# Substitutions in a minibinder against a Flavobacteriales TonB domain protein

The target is a TonB C-terminal domain-containing protein from Flavobacteriales.

Target sequence: MKALTLTLSLFIAQFAFGQQIYTGDQVDQHAIYPKNCEKEKSVKDCFSKSISVDLGDLMGDVAEQFKEKSYVTRVNFVINEDGSISDIRSSTNDEFGQKTAKVLEMVFAKNELSDKKIQPAVLNGKNVKMSYSLPVRLQNM

Starting binder, 64 residues: NKKKYYYIFIFPENGEDDEAMEQFFEDLPEEVKRLEEEGADLSQDDVQKVMEEMYAEFLKKRAQ

Structure prediction before any mutation:
Amino acid sequence: MKALTLTLSLFIAQFAFGQQIYTGDQVDQHAIYPKNCEKEKSVKDCFSKSISVDLGDLMGDVAEQFKEKSYVTRVNFVINEDGSISDIRSSTNDEFGQKTAKVLEMVFAKNELSDKKIQPAVLNGKNVKMSYSLPVRLQNM
Amino acid sequence: NKKKYYYIFIFPENGEDDEAMEQFFEDLPEEVKRLEEEGADLSQDDVQKVMEEMYAEFLKKRAQ
Repeated sequence: MKALTLTLSLFIAQFAFGQQIYTGDQVDQHAIYPKNCEKEKSVKDCFSKSISVDLGDLMGDVAEQFKEKSYVTRVNFVINEDGSISDIRSSTNDEFGQKTAKVLEMVFAKNELSDKKIQPAVLNGKNVKMSYSLPVRLQNM
Repeated sequence: NKKKYYYIFIFPENGEDDEAMEQFFEDLPEEVKRLEEEGADLSQDDVQKVMEEMYAEFLKKRAQ
């Protein structure tokens, strides 16, 4: 019984010490994308537009690999309290989703090399983790 | 055969891929074809701009 009790405690402790992750609608201040979005009336809309431009700029090689009529995925990620990005994953378990998530990793790596940092979300005067979901569609004509 | 184009469309977070959006994506190729039949010589960048203009108009109509 002692070994089973110890194993259960470790398992529970991992879940019990997880940080709360908020959506953009649950925070007092949305995370700020590093493309002059802090000056905009809607930081949230500027975030969406700016990350979309950066992702689209790097999607050309992926677009050329996928020839069906259309492909749809979501890329989910977490903006941490320090502005770092974690948990980048596609919602679809397919090659388009996986490659789109890789391109988003490249967007964040490029921003970091350019000294452009996401400002974290704020709730009750404190930096918090914020999730984001980015729907992506490739349409071939 | 005719030129083939693609576009990458990235939605706002709030799940904008519904049936009205599907109709928008079905209409886009027809607009590009109409422009080419009128004599336009469209690059891939031109097609992306056409998509962005049509999307802005689509959102304007949904808001009103």

All structures and outcomes here come from computation, with predictions standing in for measured affinities.

## Round 1: F9->L and I10->V

Swap in F9->L and I10->V and the binder ends up a much stronger predicted binder. Both sit on its first strand, which pairs with a target strand. L9 keeps the backbone hydrogen bond to target R137. I10 packs against target S52, L55, L134 and V136, while the smaller V10 retains only S52 and L134, and binder I8 gains target G56. Less bulk may let the strand settle better, though neither substitution is tested alone. This becomes the working design.

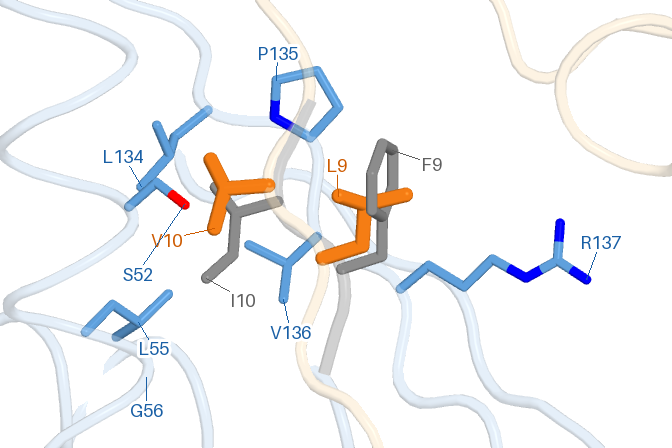
F9->L and I10->V near target S52, L134 and R137, with old side chains gray, new ones orange and target residues blue. Dashes in these pictures mark polar contacts in a single prediction; the text follows the consensus of the predictions, so the two can differ.

## Round 2: Y5->H and D17->F

Entry note: the Y5->H, D17->F variant is predicted to bind far less tightly than the working design. On the strand, H5 loses the backbone hydrogen bond to target M141. In the following loop, F17 trades a salt bridge with target R137 for packing against it and target V72. The pose shifts, with binder Y6 taking over the M141 bond, which suggests the strand pairing has slipped.

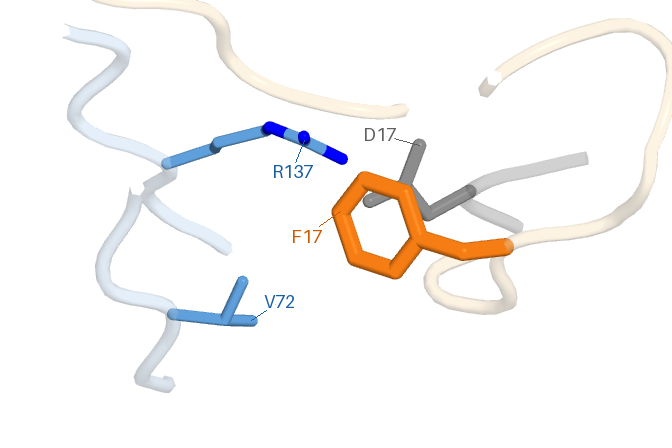
D17->F beside target V72 and R137.

## Round 3: Y5->Q

I'd call Y5->Q a heavy loser for predicted binding. Q5 keeps the backbone bond to target M141 and even packs against it, but binder F11 loses target R137 and binder F25 loses M141. The tyrosine ring may help position its neighbors.

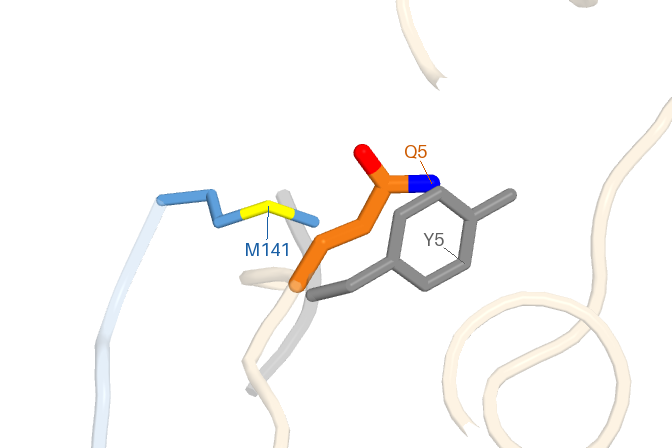
Y5->Q beside target M141.

## Round 4: F11->A and D17->F

Swap in F11->A and D17->F and the binder comes out weaker in the model. A11, at the strand's end, holds on to target P135 but no longer reaches target R137. F17 gives up its salt bridge and lies against target V72 and P135 through R137, while binder E13 loses its hydrogen bonds to target R74 and S133. The added packing apparently fails to cover those losses.

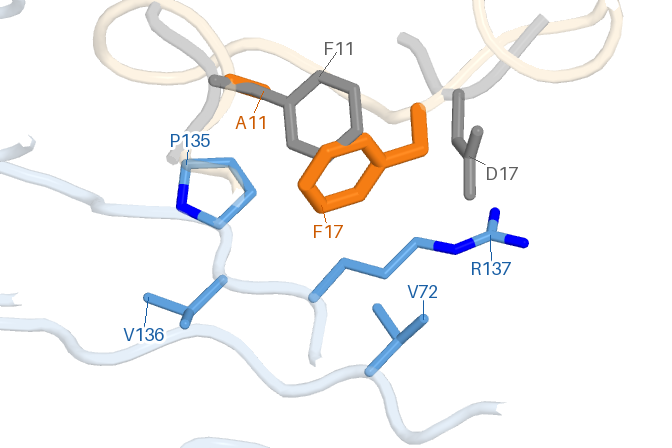
F11->A and D17->F with target V72, P135, V136 and R137.

## Round 5: G15->E

The G15->E variant is expected to bind much less tightly than the working design. In the loop, G15 only grazes target R74, and E15 finds no lasting partner. Glycine's flexibility may suit this loop, but the contacts explain little.

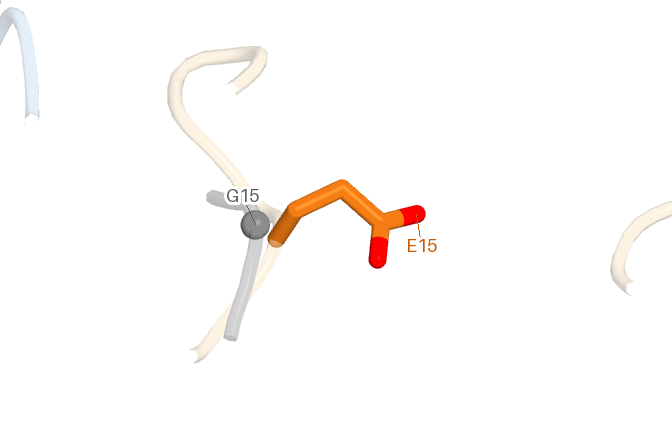
G15->E, with no target residue near enough to draw.

## Round 6: D17->F

I'd call D17->F alone a large predicted loss. It removes the aspartate that pairs with target R137, but the model cannot place this variant reliably, so its new contacts are unknown.

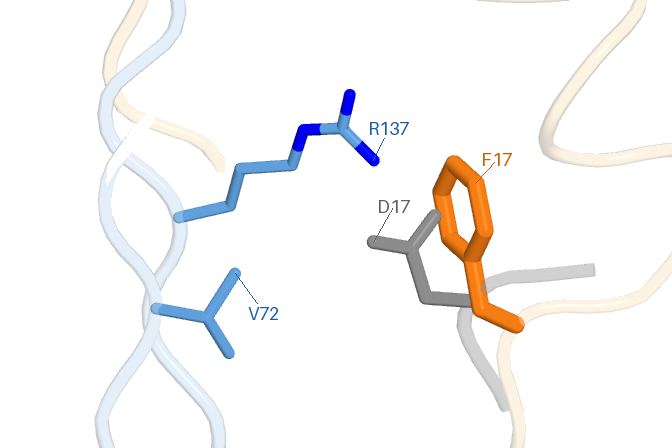
D17->F with target V72 and R137.

## Round 7: Y5->H and G15->E

Swap in Y5->H and G15->E and predicted binding ends up far weaker. Beforehand, Y5 bonds to target M141 through its backbone and G15 skims target R74. Afterward the binding position is too uncertain to interpret.

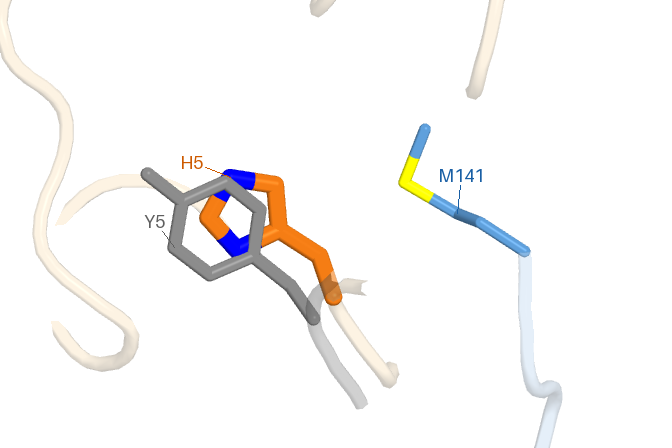
Y5->H with target M141.

## Round 8: M21->V and E52->L

Entry note: the M21->V, E52->L variant is predicted to bind more tightly than the working design. On the binder's first helix, V21 brushes target R137, where M21 has no stable contact. On the second, E52 hardly reaches target V53, whereas L52 packs against target S52 and V53. Binder I8 and V10 also gain contacts with that target helix. Leucine plausibly suits the nonpolar V53 better than a charge does, though the two substitutions share the credit. Both carry forward.

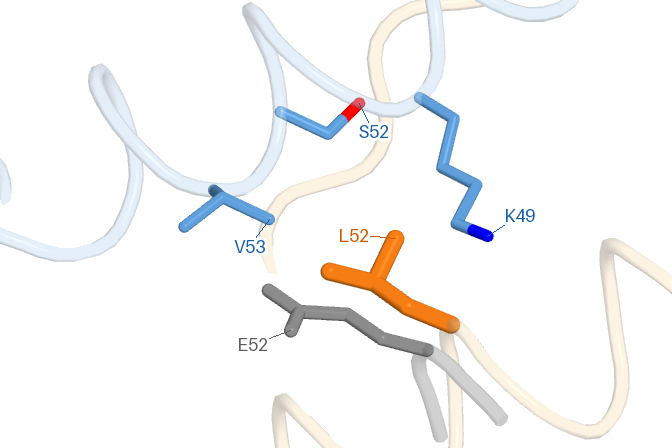
E52->L facing target K49, S52 and V53.

## Round 9: Y5->H and E22->Q

I'd call Y5->H with E22->Q a big loser in predicted affinity. H5 keeps the backbone bond to target M141 and packs against it. On the first helix, uncharged Q22 loses the salt bridge to target R137 and scarcely meets it. Either the missing charge or the missing tyrosine could be responsible.

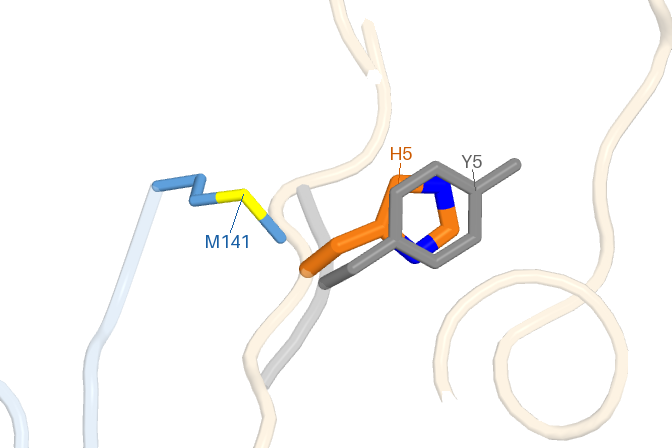
Y5->H next to target M141.

## Round 10: Y7->D and F25->N

Swap in Y7->D and F25->N and the modelled binder ends up much weaker. Both rings, Y7 on the strand and F25 on the first helix, cover target Q139 and M141. D7 adds a hydrogen bond to Q139 but stops packing against it. N25 bonds to target R137 and Q139 but leaves M141, and binder E22 loses its salt bridge. Small polar groups seem poor replacements for aromatic cover here.

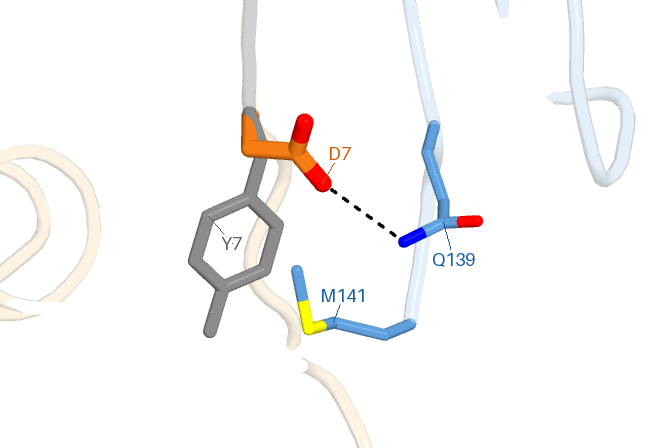
Y7->D with target Q139 and M141.

## Round 11: D17->F

On the updated working design, the D17->F variant is computed to bind far less tightly. D17 now has no persistent target contact, so a broken salt bridge at this position cannot be the reason. F17 packs against target V72 and R137 while binder F11 loses R137, hinting that the two rings compete.

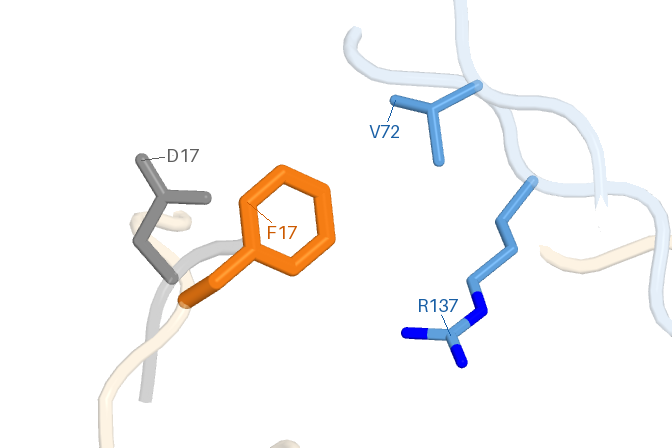
D17->F against target V72 and R137.

## Round 12: L9->A

I'd call L9->A a major loser for predicted binding. The backbone bond to target R137 survives, but binder F11 loses its packing on R137 and binder L28 loses target M141. Leucine may brace the binder's own fold in a way alanine cannot.

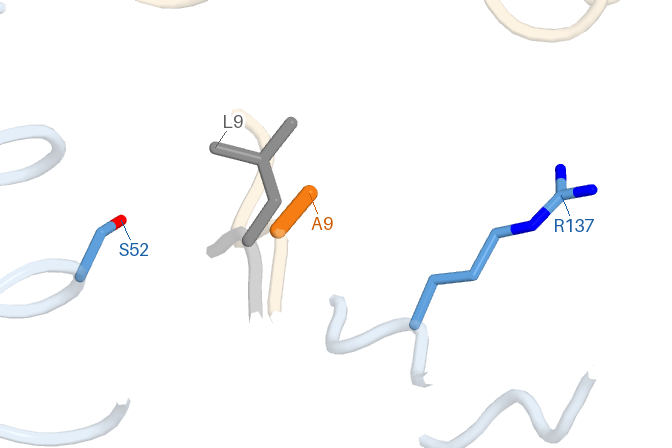
L9->A near target S52 and R137.

## Round 13: P29->D

Swap in P29->D and the binder ends up stronger by prediction. Both residues pack against target M141 from the first helix, so the visible gains lie elsewhere. Binder F11 hydrogen-bonds to target S48, binder V21 packs against target R137, and binder R62 forms a salt bridge with target D45. An unfavorable approach of binder D45 to target D57 also disappears. Removing proline may let the helix relax. D29 joins the working design.

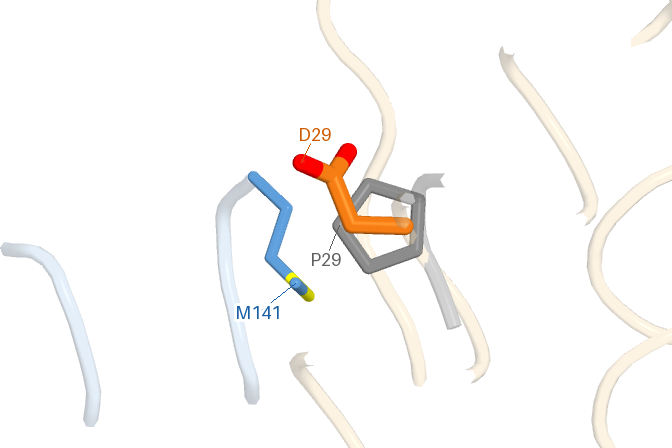
P29->D beside target M141.

## Round 14: Y5->H and D17->F

Entry note: this time the Y5->H, D17->F variant is predicted to bind much less tightly than the working design. H5 keeps the bond to target M141, and neither D17 nor F17 holds a target contact. Binder F11 and P12 lose target S48, and binder E13 loses target R74, so the effect looks indirect.

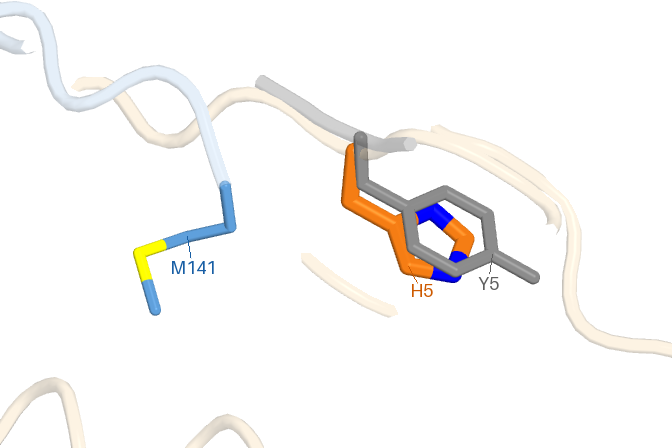
Y5->H alongside target M141.

## Round 15: Y5->V

I'd call Y5->V a large setback for expected binding. Like Q5, V5 keeps the backbone bond and packs against target M141, while binder F25 loses that residue. With both polar and nonpolar replacements faring badly, the tyrosine itself seems to matter.

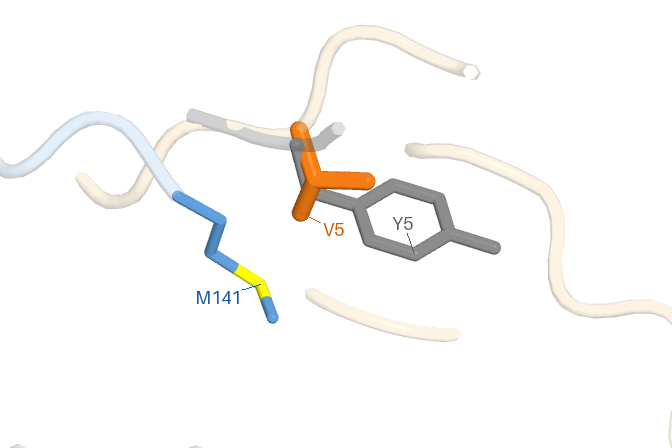
Y5->V beside target M141.

## Round 16: E13->M and L52->D

Swap in E13->M and L52->D and the predicted result is a far weaker binder. In the loop, M13 exchanges contacts with target R74 and Y132 for packing against target S133 and P135. D52 loses target V53, and binder I8 and V10 lose some of their hold on the same helix. This fits a preference for leucine over an acid at binder position 52, although M13 may contribute.

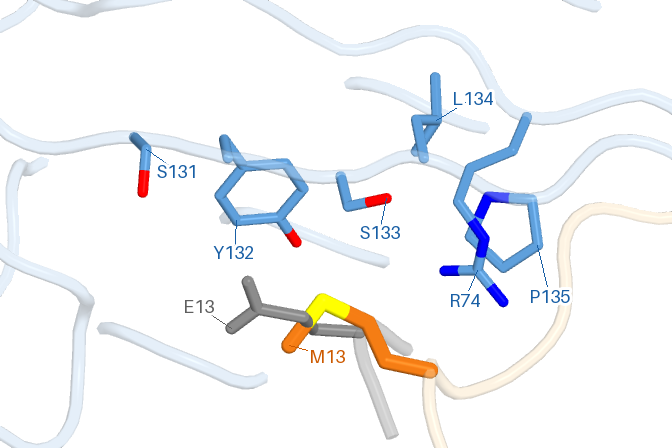
E13->M near target R74, Y132, S133 and P135.

## Round 17: G15->E and D17->F

The G15->E, D17->F variant is predicted to bind about as tightly as the working design. E15 only brushes target R74 and P135, much as G15 brushes P135. F17 adds packing against target V72, P135 and R137, while binder V21 loses R137 and binder R62 loses its salt bridge. Gains and losses may cancel, but the contacts do not explain why two substitutions costly alone in earlier designs are tolerated together. Neither is kept.

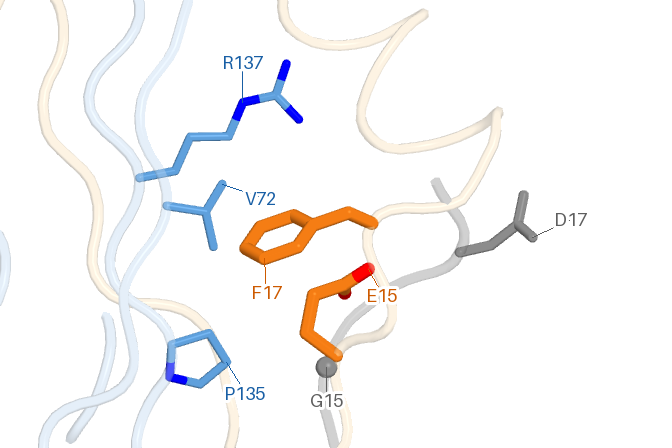
G15->E and D17->F with target V72, P135 and R137, the old binder overlaid on the new pose.

## What this target wants

The best design, from round 13, carries F9->L, I10->V, M21->V, P29->D and E52->L. It is predicted to bind far better than the start, with a confidently modelled interface.

Final sequence: NKKKYYYILVFPENGEDDEAVEQFFEDLDEEVKRLEEEGADLSQDDVQKVMLEMYAEFLKKRAQ

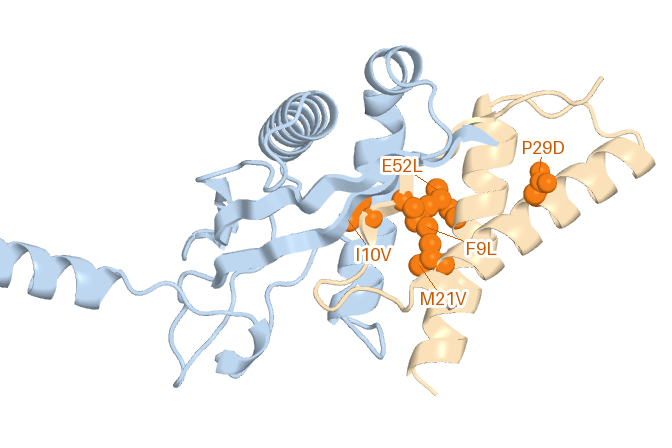
The final complex, target pale blue and binder pale orange, with side chains that differ from the start as orange spheres.

The predictions favor a binder strand whose positions 5, 7, 9 and 11 make backbone bonds to target M141, Q139, R137 and P135. Those bonds alone are not enough: tyrosine is preferred at 5 and leucine over alanine at 9, and paired substitutions suggest keeping rings at 7 and 11. Between them, binder Y6, I8 and V10 supply hydrophobic packing against the target's helix and its L134, V136 and L138.

On the binder's helices, the favored arrangement has F25 covering target R137, Q139 and M141, acidic E22 pairing with target R137, and aspartate rather than proline at 29. Nonpolar L52 meets target V53, and basic R62 meets target D45.

The predictions argue against small polar replacements for interface rings, an acid at binder position 52, and lone changes to G15 or D17 in the binder's loop, even where they add contacts.